# Designing an antibody Fv against a MafI family immunity protein

The target was a MafI family immunity protein from Propionibacteriales, or possibly one domain of it.

Target sequence: MDLTSYEEIAGQLHGLLIRLDDRLPGKDITLIAEFIDANELGLALEQMADVLSEDEQPLAPDERADMLALVERMQMGNRVAGALRYCPPK

Starting Fv, with each chain numbered sequentially: VH: DVQLVESGGGLVQPGGSRKLSCAASGFTFSKYPMHWVRQAPEKGLEWVAYIGKNGKYKYYADTVKGRFTISRDNPKNTLFLQMTSLRSEDTAMYYCARDITYSPGQLDDNSVWGAGTTVTVSS VL: DIQLTQSPASLAVSLGQRVTISCRASESLGPPSLNFIQWYQQKPGQPPKLLIYANTNLASGVPARFSGSGSGTDFSLNIHPVEEDDIAMYFCQQESIESHTFGGGTKLEIK

Modelled complex:
Amino acid sequence: MDLTSYEEIAGQLHGLLIRLDDRLPGKDITLIAEFIDANELGLALEQMADVLSEDEQPLAPDERADMLALVERMQMGNRVAGALRYCPPK
Amino acid sequence: DVQLVESGGGLVQPGGSRKLSCAASGFTFSKYPMHWVRQAPEKGLEWVAYIGKNGKYKYYADTVKGRFTISRDNPKNTLFLQMTSLRSEDTAMYYCARDITYSPGQLDDNSVWGAGTTVTVSS
Amino acid sequence: DIQLTQSPASLAVSLGQRVTISCRASESLGPPSLNFIQWYQQKPGQPPKLLIYANTNLASGVPARFSGSGSGTDFSLNIHPVEEDDIAMYFCQQESIESHTFGGGTKLEIK
């Protein structure tokens, strides 16, 4: 993955943190942001999905689609997508 | 040690009602979504209903919508299926099953099913 | 609800041969990361046993001679080599958010 791709994915993850602020605890937002800043982009998305899934937080169609697009772009298999199955439609 | 035990089956007349129970032990019940799945005699498996971890989100198969209600009592580690307006085609073995978790570090790919309880709808 | 069509409905094979069981979904399940297809084995008088989850993942304790493959609408369970212990019914299942339907089942017998 080249440097431009890392920067684009990091930006998309930061954007998701803003959009999901009402559904993520502050401590998790901080941890996810630290993963993004450390270029641990996979861990950031995994943590985001796990927190949402644990609390069964609802996801709008565009929020779900954007997270799943990142799964595909980073070739992360079905673990994050599986966790998001516990998030009901919004 | 992980166990699901169904109860409440039996013979019931068409149009009648029946409430099934599933007692869970050996795991943290409130951390898992749960399912009811049925199997008519010498037939295949049919998914019936799903309930989320806290009981807020519920989904039903088209064949039972409006007649069956899934619920759970997490403090009592118990899953329920309230059946009404029963028909002969509802005759089946009813299983409760624990959902598969995909969470990192908590992936549990062991299928946990009860032994089932039989409901027979007959005049 | 997404319908799953399994084929064949039954088959008999010799020990050591390969078995392929087909499962076709009534609509695409999407890209590979969304292909939540499970395969279950069920022996008489027993509840179903999970073999494969999310299309290609082998469940804990299941022998490697079982494998899953496919994408979109067409999925398969492969058993190679077939052993006597494999005499059972086999079911595919899909898990979308609101629907968790099963295929009609396939009976496997040994000649």

All structures and binding outcomes here were predicted by computation, and none was measured.

## Light CDR1 and the heavy-chain loops

Compared with the starting design, light S33R with light N57H was computed to be strongly negative for binding. Light Ser33 had hydrogen-bonded to target Glu72, while light Asn57 grazed target Asn78. Arginine might seem a natural partner for glutamate, but the mutant could not be placed reliably on the target, leaving the cause unclear.

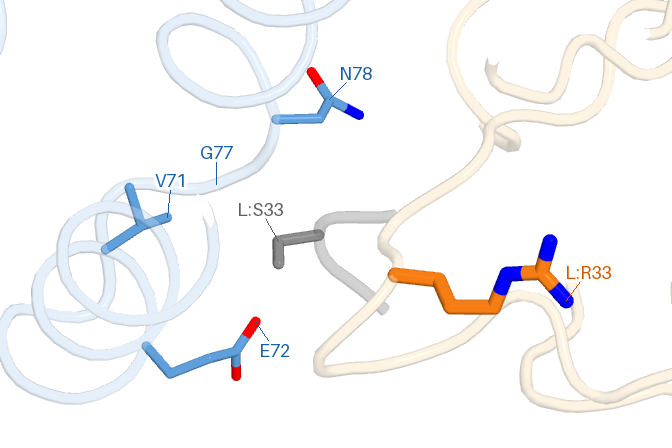
Light S33R overlaid on the earlier pose near target Glu72 and Asn78, with the old side chain gray, the new one orange and target residues blue. Only one of the repeated predictions is pictured each time, with dashes for its possible hydrogen bonds; the text goes by what most predictions agree on, which may be fewer bonds.

When heavy P33I, light P31L and light I97E were introduced, predicted affinity fell sharply. Heavy Ile33 and light Leu31 kept the prolines' packing on target Tyr86 and Glu72, respectively. Light Glu97 replaced packing on target Arg64 with a salt bridge, while heavy Tyr57 lost target Glu56. These contacts did not explain so large a fall.

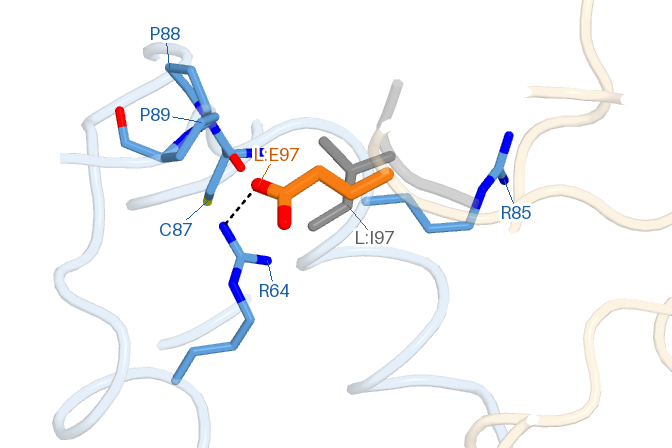
Light I97E near target Arg64, Arg85 and Pro89.

Heavy G52V, heavy Y102T and light P31S greatly destabilized the modelled complex. Heavy Gly52 had skimmed target Glu56, heavy Tyr102 had rested on target Gly82, and light Pro31 on target Glu72. No dependable pose emerged, so the damage could not be traced to one mutation.

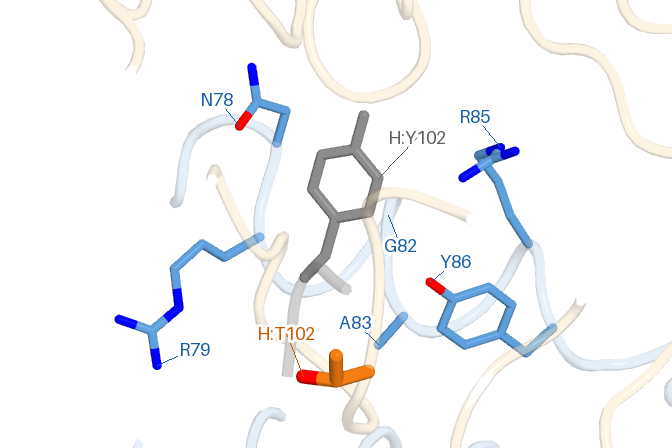
Heavy Y102T overlaid on the earlier pose near target Arg79, Gly82 and Tyr86.

Heavy G52K, heavy T101I and light S33Q rendered the binder less sticky in the prediction. Heavy Lys52 reached target Glu56 and Tyr86, but heavy Ile101 made no lasting contact. Light Gln33 traded the hydrogen bond to target Glu72 for packing on Ala81. Heavy Lys53 and Asp99 also lost hydrogen bonds, which the new packing may not have repaid.

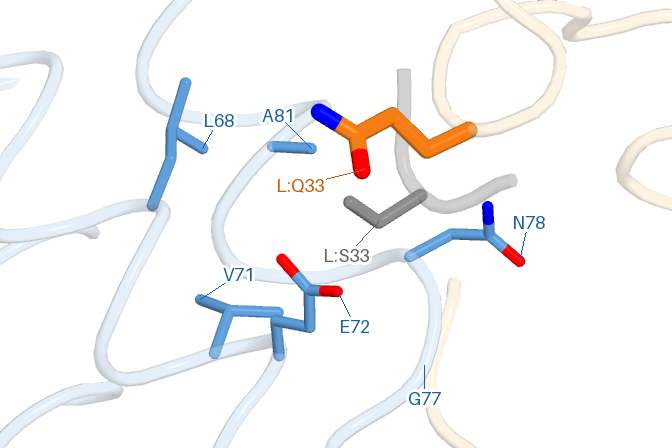
Light S33Q near target Glu72 and Ala81.

## Heavy CDR2 and CDR3

Heavy G52N with heavy S103P was computed to be essentially flat for binding, and the starting Fv remained the working design. Heavy Asn52 gained a hydrogen bond and packing with target Glu56, but heavy Tyr57 lost its hold on that residue, perhaps cancelling the gain. Heavy position 103 stayed peripheral.

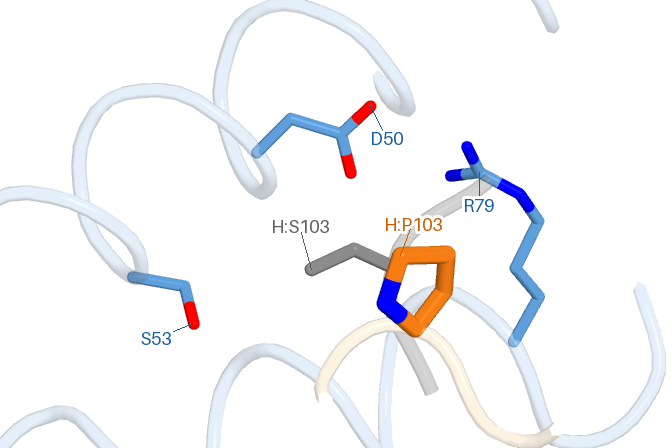
Heavy S103P near target Ser53 and Arg79.

With heavy Y57W, P104R and D109Y, predicted affinity rose, and this mutant became the working design. Heavy Trp57 kept the tyrosine's packing on target Glu56 and Pro88 and added a hydrogen bond to the Glu56 backbone, plausibly through its indole NH. Heavy Arg104 gave up the proline's packing on target Asp50 and lay against Arg79, despite their like charges. Heavy position 109 made no lasting contact before or after. No mutation could be credited alone.

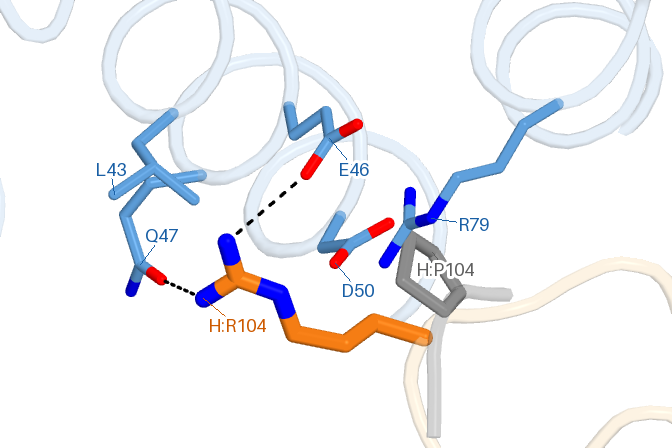
Heavy P104R near target Glu46, Asp50 and Arg79.

Heavy K53N, heavy Y59I and light A54S destabilized the predicted complex. Heavy Asn53 kept the contacts with target Glu56 but lost the lysine's salt bridge and hydrogen bond to Glu54, suggesting that this acidic patch suited a long, positive side chain. Heavy Ile59 lost the tyrosine's faint contact with target Pro88 and Pro89, and heavy Trp57 left Glu56. New hydrogen bonds, including one from the light Ser54 backbone to target Asn78, apparently did not compensate.

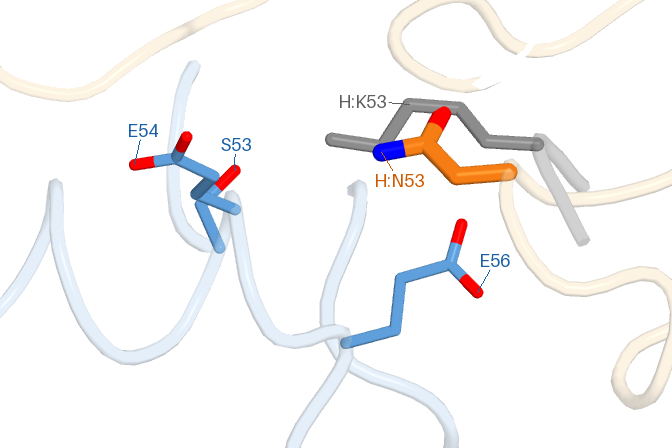
Heavy K53N near target Ser53, Glu54 and Glu56.

## The loops facing the target's helices and Glu56

Heavy Y50F, light L34Y and light F36Y made the modelled binder less sticky. Heavy Phe50 lost a marginal contact with target Tyr86. Light Tyr34 added target Ala81 to the leucine's packing on Leu68, and light Tyr36 gained hydrogen bonds to the target backbone at Asn78 and Gly82 while keeping most of its packing. Burying hydroxyls costs energy, but the contacts themselves did not account for the decline.

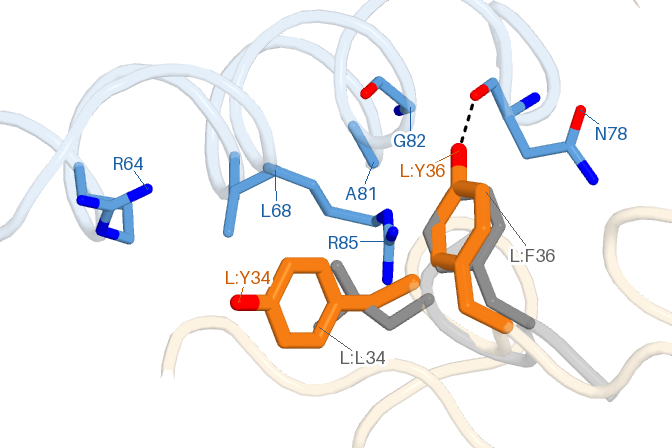
Light F36Y and L34Y near target Leu68, Asn78, Ala81 and Gly82.

Against the working design, heavy N54S with T101N was computed to be positive for binding, and both were carried forward. Where heavy Asn54 had only brushed target Glu56, serine hydrogen-bonded to it through both backbone and side chain, a compact arrangement that probably suited the glutamate. Heavy position 101 still only grazed target Tyr86, but neighbouring Tyr102 gained backbone hydrogen bonds to target Arg79 and Tyr86 as heavy Asp99 let go of Tyr86. Either mutation could have contributed.

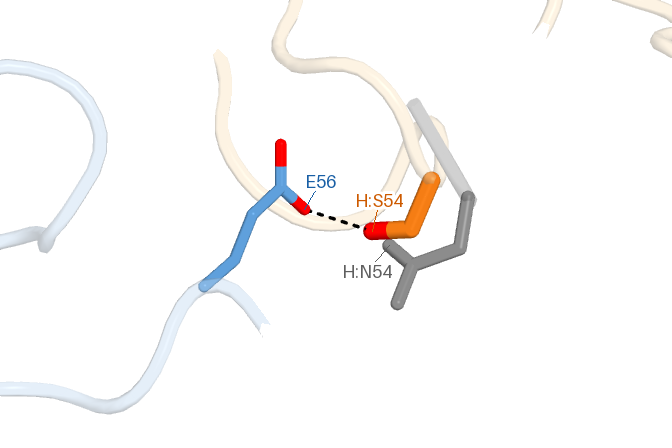
Heavy N54S beside target Glu56.

When heavy Y102R, light S33N and light L34H were put in, predicted affinity roughly held, and the mutant was not adopted. Heavy Arg102 lost the tyrosine's contacts, and light Asn33 exchanged hydrogen bonds to target Glu72 and Asn78 for packing on Gly77. However, light His34 kept target Leu68, added Ala81 and hydrogen-bonded to Glu72, while heavy Asp99 regained target Tyr86. Neighbours seemed able to cover for the lost contacts.

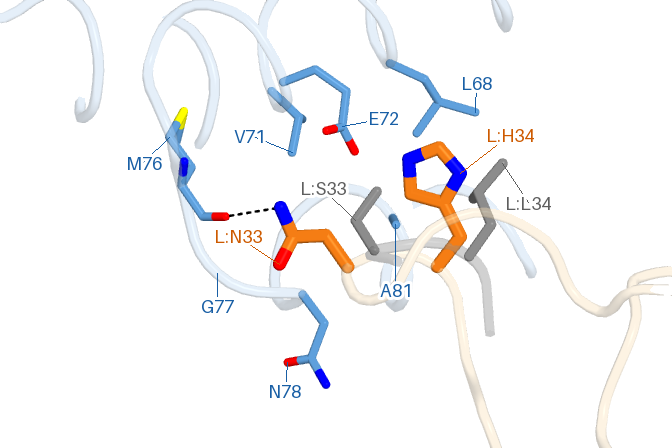
Light S33N and L34H near target Leu68, Glu72, Gly77 and Ala81.

Heavy Y102V, heavy R104Y and light I97Y severely destabilized the computed complex. Heavy Val102 lost the tyrosine's hydrogen bonds and packing. In the working design, heavy Arg104 by now formed a salt bridge with target Asp50 and a hydrogen bond to Gln47; tyrosine merely packed on Asp50 and Arg79. Light Tyr97 kept target Arg64 but swapped Pro89 for Arg85. Since heavy Tyr102 had just been replaced without net cost, losing the charge at heavy 104 was a plausible contributor.

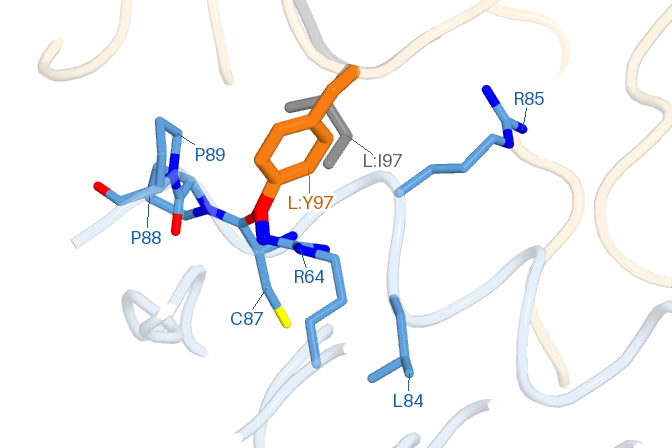
Light I97Y near target Arg64, Arg85 and Pro89.

## Around target Tyr86 and Glu72

Heavy P33I, G52F and S103R rendered the binder stickier in the model, and this mutant became the working design. Heavy Phe52 spread across target Glu56, Tyr86, Cys87 and Pro88, apparently filling space that glycine had left empty. Heavy Ile33 kept its position's packing on target Tyr86 and added a backbone hydrogen bond, for which proline has no NH to donate. Heavy Arg103 remained peripheral. Heavy P33I had also appeared in a much poorer mutant, so any benefit probably depended on the accompanying mutations.

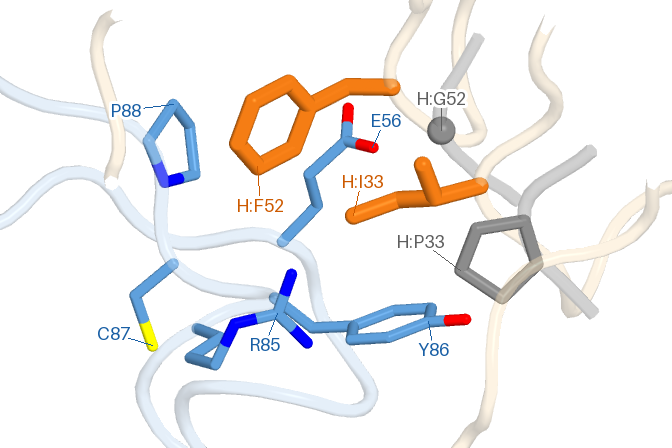
Heavy G52F and P33I near target Glu56, Tyr86, Cys87 and Pro88.

Heavy I33A, heavy W57Y and light P32F were computed to be negative for binding. Heavy Ala33 scarcely reached target Tyr86, heavy Tyr57 kept target Pro88 but lost Glu56, and heavy Phe52 slipped off target Cys87. Light Phe32 gained packing on target Leu68 and Ala69, but this seemingly did not offset the looser heavy-chain fit.

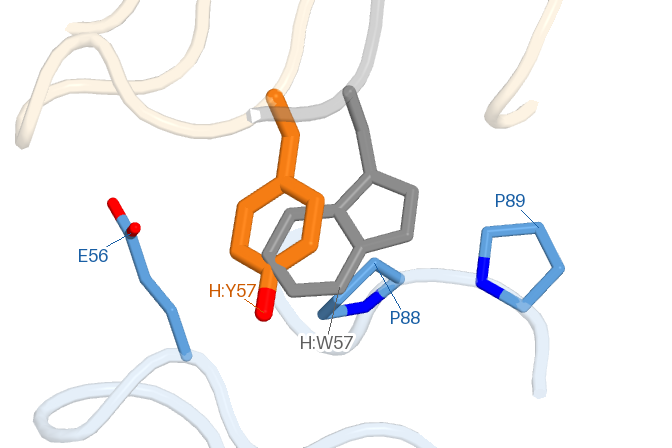
Heavy W57Y near target Glu56 and Pro88.

With heavy Y102S, light S33F and light N57H, predicted affinity fell. Heavy Ser102 only skimmed target Arg79, Gly82 and Ala83, which the tyrosine had covered. Light Phe33 packed on target Leu68 instead of hydrogen-bonding to Glu72, and light His57 lost the hydrogen bond that asparagine had by then formed to target Asn78. This time no neighbour took over the Glu72 bond, which may have mattered.

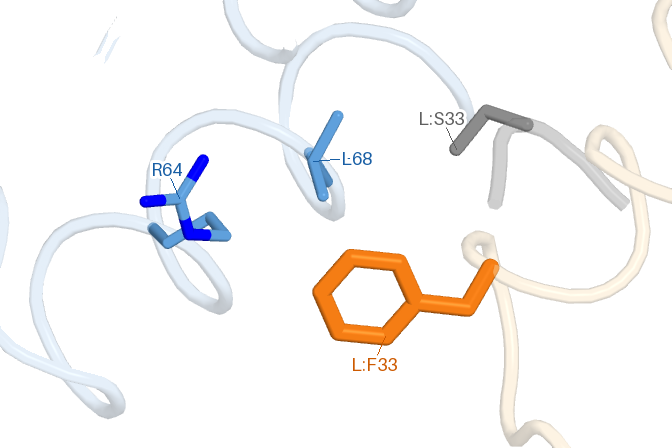
Light S33F near target Arg64 and Leu68, with the old binder overlaid on the new pose.

Heavy I33F, heavy F52I and light S33Y greatly destabilized the predicted complex. Heavy Phe33 still packed on target Tyr86 but lost the backbone hydrogen bond, and heavy Ile52 retained only target Glu56. Light Tyr33 forfeited the bonds to target Glu72. The two heavy positions had simply traded side chains, suggesting that the ring's placement mattered more than total bulk, although the light mutation confounded the comparison.

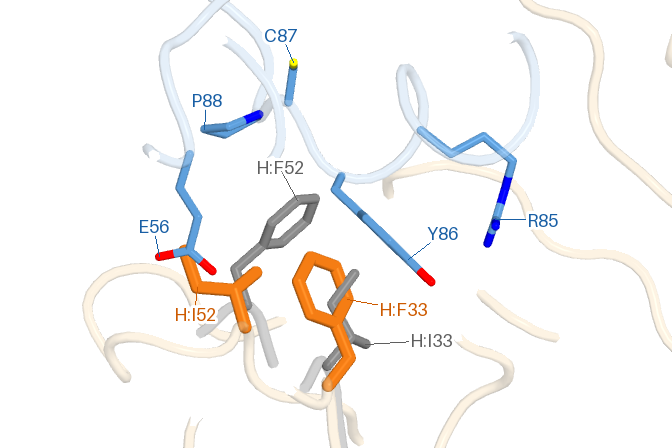
Heavy F52I and I33F near target Glu56, Tyr86 and Pro88.

Heavy K31L with N101Y left the binder less sticky in the computation. Heavy Leu31 lost a faint contact with target Glu54, and heavy Tyr101 packed on target Tyr86 as the asparagine had. Heavy Tyr102 lost its hydrogen bond and packing with target Arg79, and heavy Arg104 its packing on target Glu46, so the larger ring may have disturbed the loop.

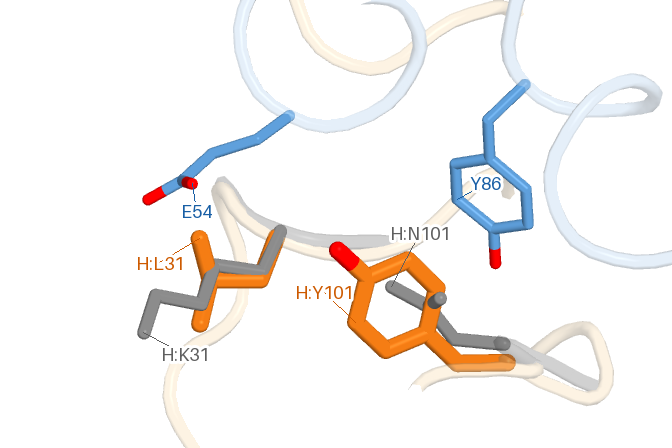
Heavy N101Y and K31L near target Glu54 and Tyr86.

## The whole interface

The best design carried heavy P33I, G52F, N54S, Y57W, T101N, S103R, P104R and D109Y, with the light chain unchanged. It was predicted to bind far better than the starting Fv, with a confidently modelled interface.

Final sequence: VH: DVQLVESGGGLVQPGGSRKLSCAASGFTFSKYIMHWVRQAPEKGLEWVAYIFKSGKWKYYADTVKGRFTISRDNPKNTLFLQMTSLRSEDTAMYYCARDINYRRGQLDYNSVWGAGTTVTVSS VL: DIQLTQSPASLAVSLGQRVTISCRASESLGPPSLNFIQWYQQKPGQPPKLLIYANTNLASGVPARFSGSGSGTDFSLNIHPVEEDDIAMYFCQQESIESHTFGGGTKLEIK

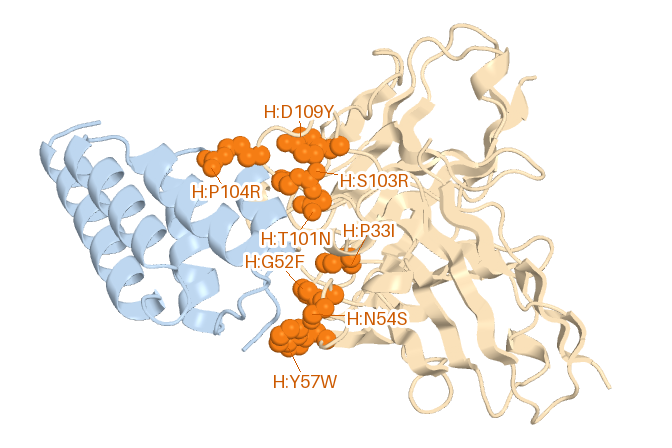
The final complex, with the target pale blue, the binder pale orange and side chains differing from the start as orange spheres.

Although mutations were never tested singly, the predictions favored close packing around target Tyr86 and Pro88, with isoleucine at heavy 33 and aromatic rings at heavy 52 and 57. They favored a small hydrogen-bond donor at heavy 54 for target Glu56, lysine at heavy 53 beside target Glu54, and arginine at heavy 104 for target Glu46 and Asp50. Heavy Tyr102 covered the target helix around Gly82, though it was replaceable in one combination.

On the light chain, the predictions favored keeping a hydrogen-bond donor for target Glu72, hydrophobic Leu34, Phe36 and Ile97 against the target's helices, and Glu95 paired with target Arg85. Mutants with large side chains at light 33, smaller ones at heavy 102, or no positive charge at heavy 53 all fared worse, as did the one that removed the charge from heavy 104, making these the changes to avoid.